Mutating a minibinder against cytochrome c oxidase assembly factor 6

The target, cytochrome c oxidase assembly factor 6 from Hexacorallia: MPAPTGEERKKCHAARDNYFACLKSNGNEESACAKEKDQYTAVCPAAWVSYFARKRVYDEYKKKLNEEGFLLTEEQPSKSKQ

The starting design, a helical minibinder of 67 residues: SPESEAIAREALSMARQQLSPGQLRRFTRIVRKAARYGAGMLQLVLDALMEAPDIDKMIAKLERMVN

Folding the sequences together gives this model.
């Protein structure tokens, strides 16, 4: 199978956004968004679907912590001892 | 570290699915250098790979960030 092209990437991203918007509108209930999920998994490689699911959870966690003032920005590389 | 190793492995796995041989060589070098900064930089590199609208611009930007 060929690697995703720029247009295939756009279709995958659009389908992802549609599914995630449906989840947001329906309290994250996947059964309410079965059609959107089917469309999303049909156009995105399975590994990408898994990646985007994990990123969604992580981004919500980071957003919550940032709103409470617990996070420093993550865009800067850290050279400090860790 | 196990965390950095896992992120790097995932980034390279995803890159092989999307990148030409030349792009993959440059991206692999980016991952190796990003590992020196730690898991946070590696996660940023993986996120850029998966979200960027233009692969060549993404690679060039990441090279500037890690070099």
């Amino acid at each position: 199978m060929p690697a995703p092209t720029g247009e295939e990437r756009k279709k995958c991203h659009a389908a992802r956004d549609n599914y995630f918007a449906c989840l947001k509108s329906n309290g994250n209930e996947e059964s309410a968004c079965a059609k959107e999920k089917d469309q999303y998994t049909a156009v995105c490689p399975a590994a990408w679907v898994s990646y985007f699911a994990r990123k969604r959870v992580y981004d919500e966690y980071k957003k919550k912590l940032n709103e409470e003032g617990f996070l420093l920005t993550e865009e800067q590389p850290s050279k400090s001892k860790q | 570290s196990p965390e950095s190793e896992a992120i790097a492995r995932e980034a390279l796995s995803m890159a092989r699915q999307q990148l030409s041989p030349g792009q993959l060589r440059r991206f692999t070098r980016i991952v190796r250098k990003a590992a020196r900064y730690g898991a946070g930089m590696l996660q940023l590199v993986l996120d850029a790979l998966m979200e960027a609208p233009d692969i060549d611009k993404m690679i060039a930007k990441l090279e500037r960030m890690v070099n």

The site is largely helical, with an aromatic patch (target Trp48, Tyr51 and Phe52) and several basic side chains (target Arg9, Arg16, Arg54 and Lys55). The binder meets it with helix 1, helix 3 and the loop that follows. All structures and outcomes here are computed predictions, and none has been measured. Each step mutates the current lead, initially the starting design, and is judged against it.

1. L49Y and E51G, both in helix 3, make the modelled interaction much weaker. In the lead, the Leu49 backbone hydrogen-bonds to target Arg9, and Glu51 forms a salt bridge with target Arg16. The variant cannot be placed reliably on the target. Glycine removes the charge and may loosen the helix, but the bulky tyrosine could also be responsible.

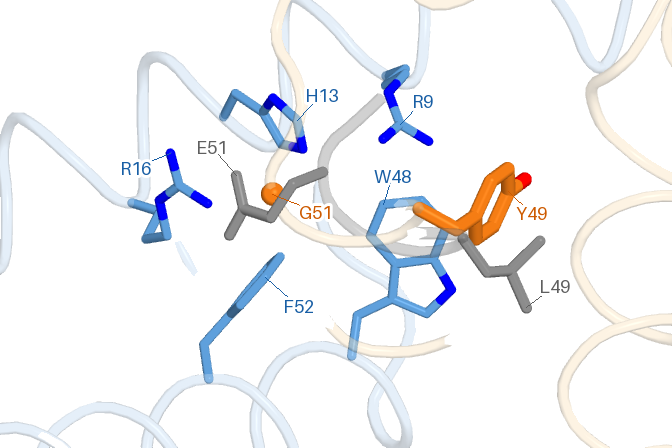
E51G and L49Y near target Arg9, His13 and Arg16, with old side chains gray, new ones orange and target residues blue. Dashes in these pictures mark polar contacts in a single prediction; the description keeps to bonds found in a majority of the models.

2. G40D, in helix 3, leaves the modelled interaction about the same. Neither glycine nor aspartate keeps a contact with the target, so the added charge apparently finds no partner. The starting design remains the lead.

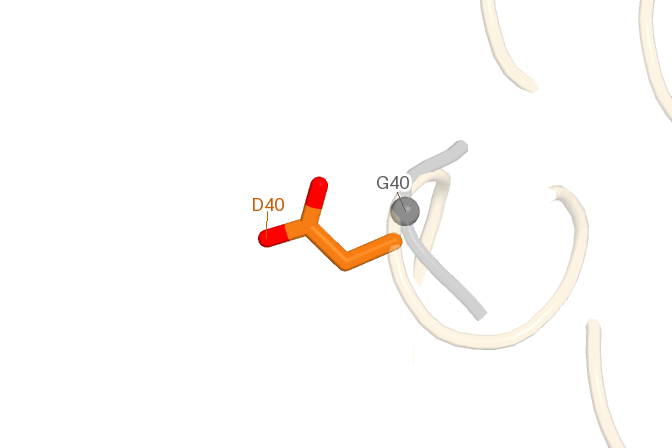
G40D, with no target residue near enough to be drawn.

3. P53L, in the loop after helix 3, is expected neither to help nor to hurt. Proline only grazes target Arg9, and leucine only grazes target His13. One marginal contact replaces another, and the mutation is not kept.

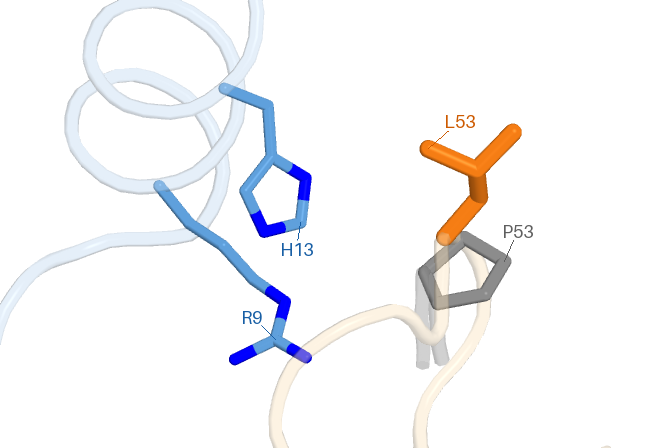
P53L beside target Arg9 and His13.

4. With Q17E and Q18N in helix 1, predicted binding is essentially unchanged. Binder residue 17 skims the target around Pro45 and Ala47 in either form. The shorter Asn18 still rests against target Trp48 but lacks the hydrogen bond from Gln18 to target Arg9. That bond seems dispensable in this setting, though the pair offers no advantage and is left behind.

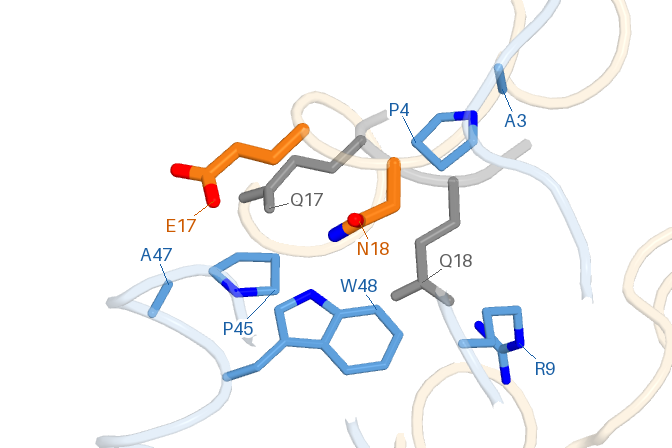
Q18N and Q17E with target Arg9, Pro45, Ala47 and Trp48.

5. L44Y and M50W in helix 3, with A52D in the loop, are expected to hurt badly. Binder Met50 lies against target Trp48, Tyr51 and Phe52, and its backbone hydrogen-bonds to target His13. The Ala52 backbone bonds to target Arg9, while Leu44 has no lasting contact. No dependable complex emerges for the variant. A rigid indole may not fit where flexible methionine does, but its effect is not isolated.

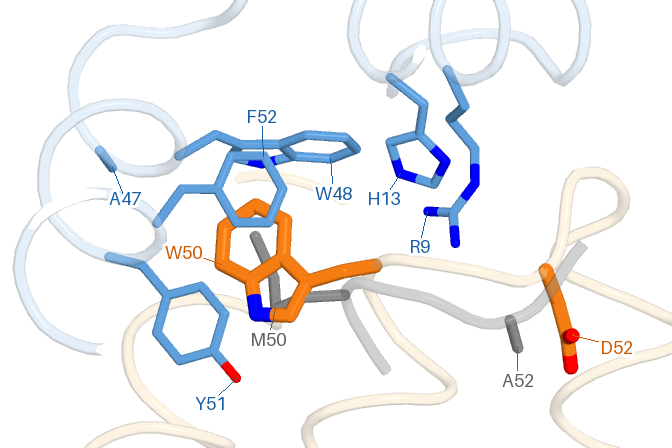
M50W and A52D among target Arg9, His13, Trp48, Tyr51 and Phe52.

6. Q43R and D47E, a turn apart in helix 3, make the modelled interaction stronger. Gln43 only brushes target Tyr51, whereas Arg43 lies against target Tyr58. Glu47 gives up the hydrogen bond from Asp47 to target Tyr51, but stays against target Lys55 and adds a salt bridge to it. Greater reach plausibly helps at either position or both. The two mutations enter the current lead.

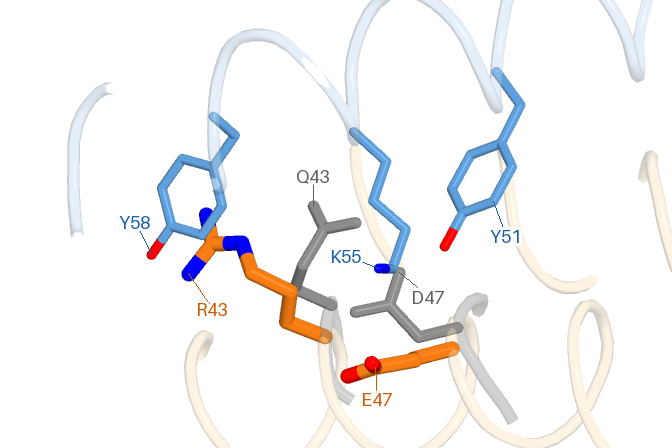
D47E and Q43R with target Tyr51, Lys55 and Tyr58.

7. The modelled interaction becomes far weaker when E47L and M50L in helix 3 join A52W in the loop. The binder's placement is now uncertain. Leu47 cannot form the salt bridge to target Lys55, branched Leu50 may suit the aromatic patch less well than methionine, and Trp52 may crowd the loop near target Arg9. Any of these could account for the loss.

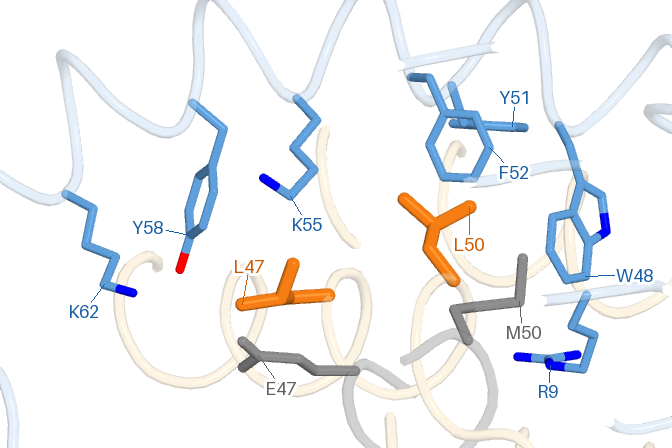
M50L and E47L facing target Trp48, Tyr51, Phe52 and Lys55.

8. Q18S in helix 1, with G40D and E47D in helix 3, is expected to hurt. Ser18 still meets target Trp48 but makes no hydrogen bond to target Arg9, and Asp40 has no stable partner. Asp47 trades the salt bridge and packing at target Lys55 for a hydrogen bond to target Tyr51, while binder Arg43 loses its hold on target Tyr58. The contacts gained in step 6 are thus undone, which probably contributes.

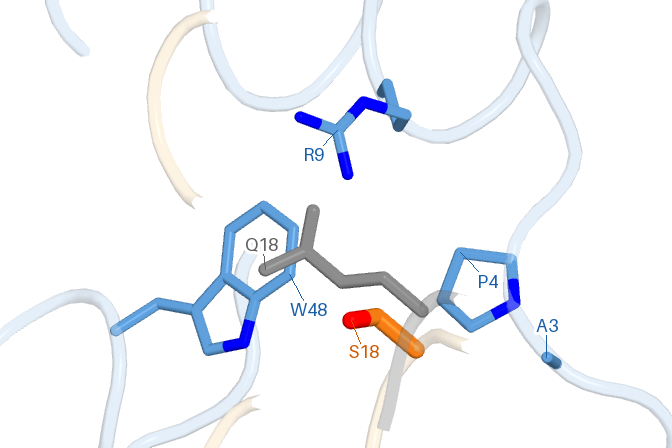
Q18S near target Ala3, Pro4, Arg9 and Trp48.

9. P53L, tried again in the loop, makes the modelled interaction much stronger. In this lead Pro53 has no persistent contact, but Leu53 settles against target Arg9 and Lys10. Both have long hydrocarbon stems that can accommodate a nonpolar neighbour. The contrast with step 3 suggests that the benefit depends on Arg43, Glu47 or both, perhaps through a small shift in how the binder sits. Leu53 is carried forward.

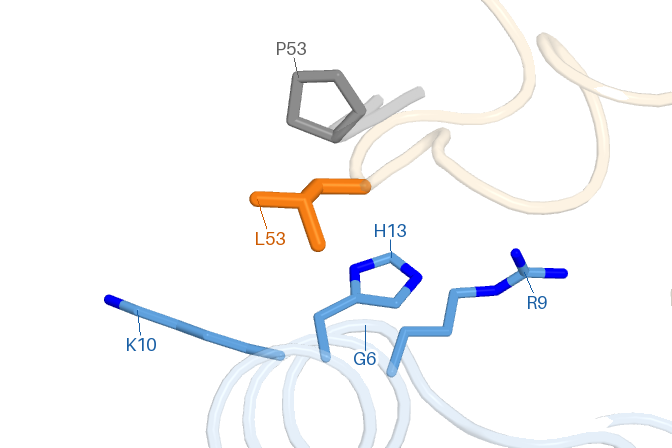
P53L with target Gly6, Arg9, Lys10 and His13.

10. M14Q in helix 1, G40D in helix 3 and R64K in helix 4 are together expected to help. Met14 leans on target Ala47, whereas Gln14 hydrogen-bonds to that residue's backbone. Asp40 just reaches target Tyr58, and binder residue 64 has no regular contact in either form. Elsewhere, the backbone bond from Ala52 to target Arg9 disappears. The new hydrogen bond is a plausible source of the gain, though it is not tested alone. All three mutations join the current lead.

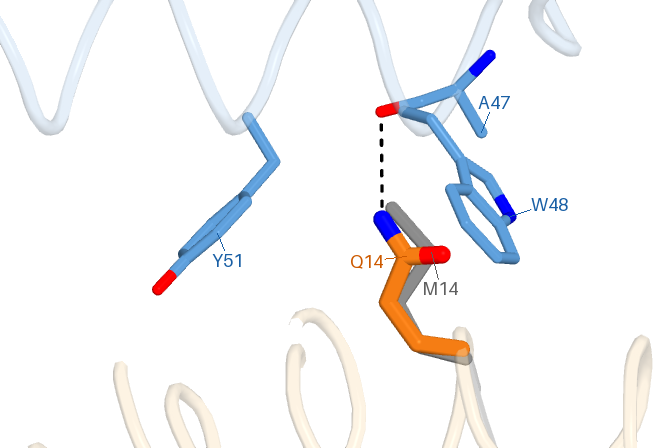
M14Q beside target Ala47, Trp48 and Tyr51.

11. E10Q in helix 1, with L46V and E51D in helix 3, sharply weakens the modelled interaction. In the lead, Glu10 and Glu51 pair with target Arg54 and Arg16 respectively, and Leu46 rests on target Tyr51. The variant has no well-defined binding mode. Each mutation looks conservative, yet together they remove a charge and shorten two contacting side chains.

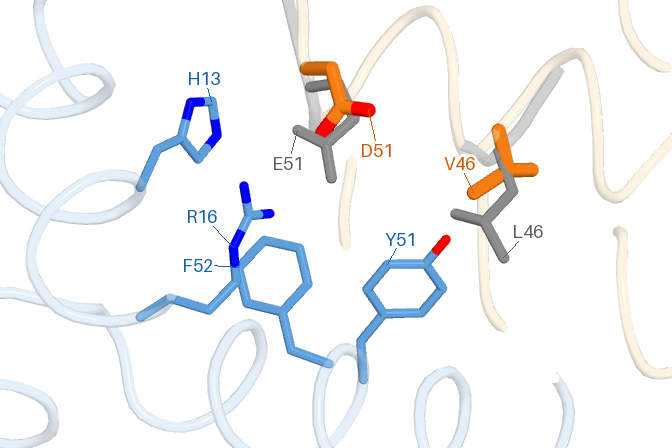
E51D and L46V, overlaid on the earlier design's pose, with target His13, Arg16, Tyr51 and Phe52.

12. After Q17E and Q18N in helix 1 and E47D in helix 3, the modelled interaction is much weaker. Glu17 loses the faint contacts of Gln17. Asn18 hydrogen-bonds to target Trp48 in place of target Arg9, although the Ala52 backbone regains its bond to that arginine. Asp47 bonds to target Tyr51 and still touches target Lys55, but without the salt bridge. Steps 4 and 8 cast suspicion on E47D, though the helix 1 pair may cost more in this lead than it did earlier.

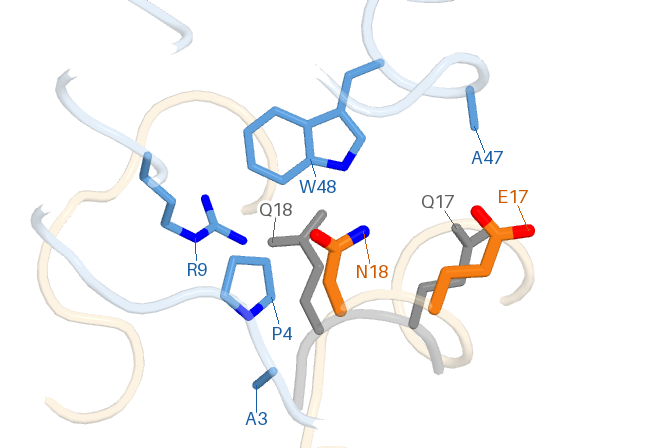
Q18N and Q17E near target Ala3, Pro4, Arg9, Ala47 and Trp48.

13. R43K and E47V in helix 3, plus A52G in the loop, are expected to hurt greatly. In the current lead Arg43 both lies against target Tyr58 and hydrogen-bonds to it, Glu47 pairs with target Lys55, and Ala52 sits at the fringe of the site. The variant's position is unresolved. Valine cannot keep the ion pair, lysine lacks arginine's flat guanidinium group, and glycine may slacken the loop, so the cause could be shared.

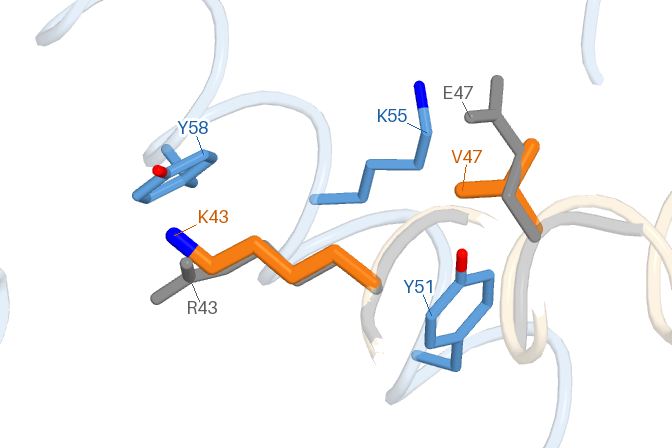
E47V and R43K, overlaid on the earlier design's pose, with target Tyr51, Lys55 and Tyr58.

14. Q17I, alone in helix 1, makes the modelled interaction weaker. Gln17 lightly contacts target Ala3, Pro4 and Ala47, and Ile17 reaches only the last of these. Such faint contacts do not explain the loss well. The lead keeps glutamine.

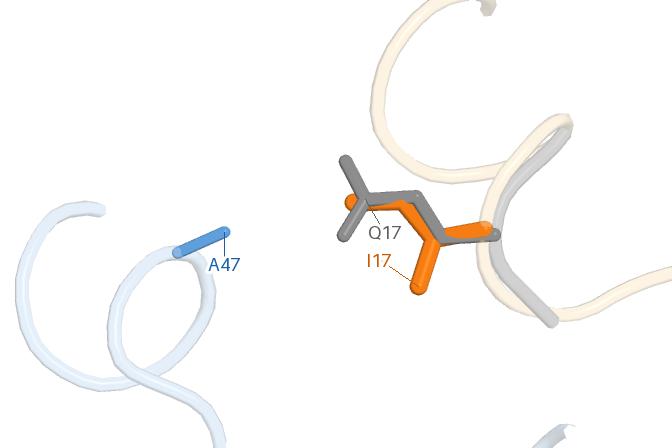
Q17I beside target Ala47.

15. L46Q and M50W in helix 3, with I55L in helix 4, bring a large drop in predicted binding. Binder Leu46 and Met50 cover the aromatic patch, and Ile55 lies against target Arg9. The variant yields no trustworthy arrangement. A polar amide and a bulky indole may both disturb the nonpolar centre, although M50W, as in step 5, cannot be judged apart from its companions.

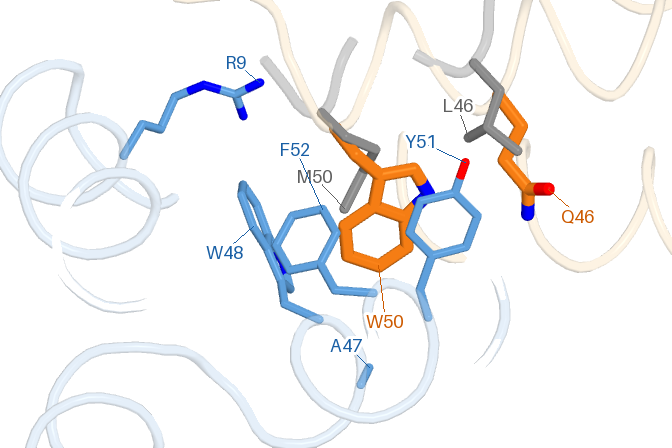
M50W and L46Q with target Trp48, Tyr51 and Phe52.

16. With M50G and E51G in helix 3 and L53Y in the loop, the modelled interaction gets far weaker. The glycines remove the side chains that meet the aromatic patch and target Arg16, and may also fray the helix. Tyrosine replaces the leucine lying against target Arg9 and Lys10. The predicted complex is too uncertain to show what the new ring does.

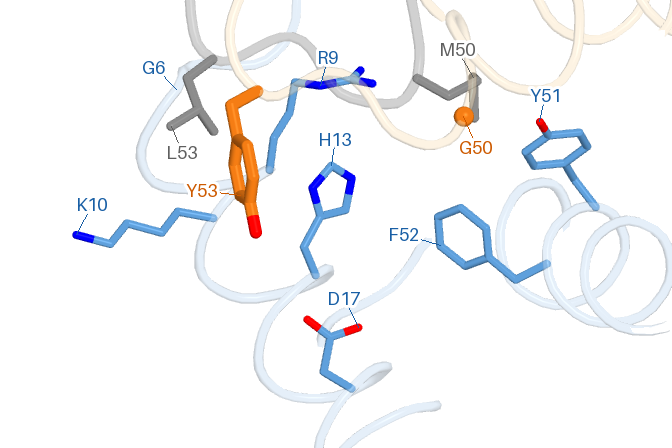
M50G and L53Y among target Arg9, Lys10, His13, Tyr51 and Phe52.

17. E10Y, in helix 1, is expected to hurt severely. Glu10 forms the salt bridge with target Arg54, and with tyrosine there the binder no longer docks convincingly. Because this mutation comes alone, it shows that the position itself is sensitive. Loss of the ion pair is the likely reason, though the ring's bulk may contribute.

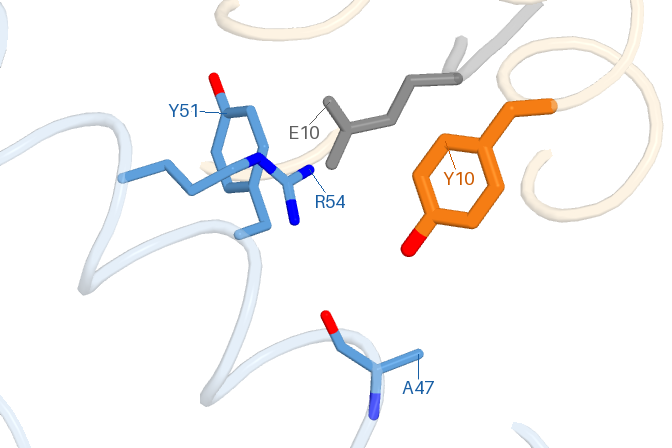
E10Y near target Ala47, Tyr51 and Arg54.

18. Q14F in helix 1 and M50P in helix 3 leave the modelled interaction much weaker. Phenylalanine cannot reproduce the hydrogen bond from Gln14 to the backbone of target Ala47. Proline lacks methionine's reach into the aromatic patch and tends to distort a helix. With no reliable structure for the complex, both explanations remain inferences.

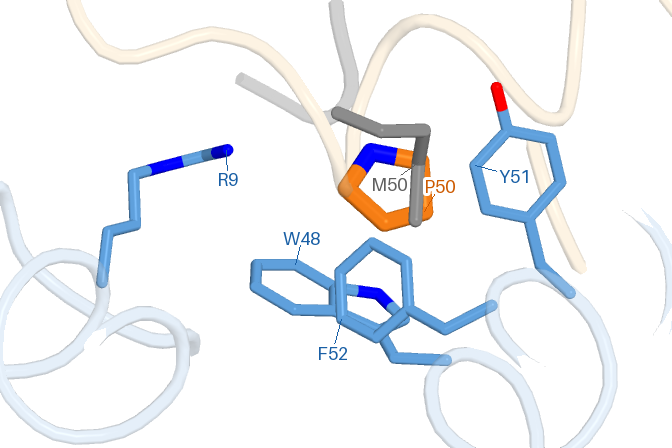
M50P with target Arg9, Trp48, Tyr51 and Phe52.

19. P2H, E10L and Q18M, all in helix 1, are expected to hurt a great deal. Binder Pro2 makes no sustained contact, but Glu10 and Gln18 supply polar links to target Arg54 and Arg9 that leucine and methionine are ill suited to replace. The variant finds no settled position. Given step 17, losing Glu10 might be enough by itself.

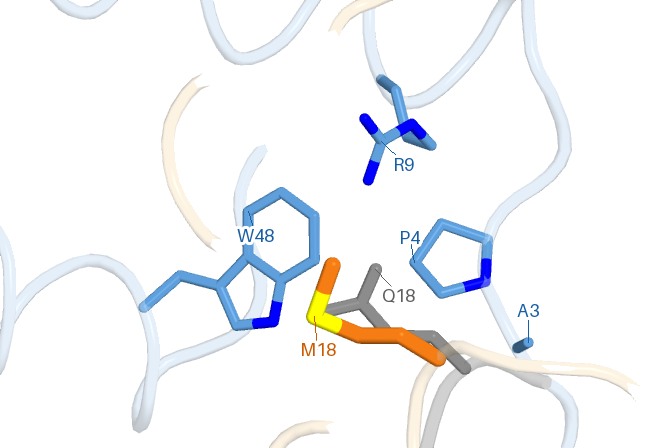
Q18M near target Ala3, Pro4, Arg9 and Trp48.

The best design overall is the lead from step 10, which carries M14Q, G40D, Q43R, D47E, P53L and R64K. Its interface is predicted with confidence, and its modelled interaction is much stronger than that of the starting design.

Its sequence: SPESEAIAREALSQARQQLSPGQLRRFTRIVRKAARYGADMLRLVLEALMEALDIDKMIAKLEKMVN

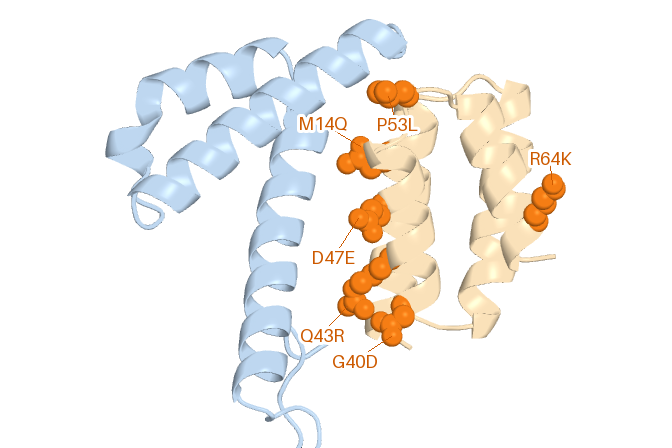
The final complex, with the target pale blue, the binder pale orange and side chains that differ from the start as orange spheres.

The predictions favor a binder with a nonpolar centre and long polar side chains around it. At the centre, Met50 covers target Trp48, Tyr51 and Phe52, with Leu46 also against the tyrosine. Around them, Glu10, Glu47 and Glu51 pair with target Arg54, Lys55 and Arg16 respectively. Arg43 engages target Tyr58, Gln14 bonds to the backbone of target Ala47, and Gln18 spans target Arg9 and Trp48. Basic target residues also accept nonpolar partners: Ile55 meets target Arg9, and Leu53 meets target Arg9 and Lys10, a benefit seen with Arg43 and Glu47 in place. There is little sign that Asp40 or Lys64 carries the interface.

The predictions disfavor replacing binder Glu10, shortening or neutralizing Glu47 or Glu51, exchanging Met50 or Leu46 for the residues tried, and putting isoleucine at position 17. Single mutations support the advice at binder positions 10, 17 and 53. Elsewhere it rests on combined mutations and modelled contacts, and is less certain.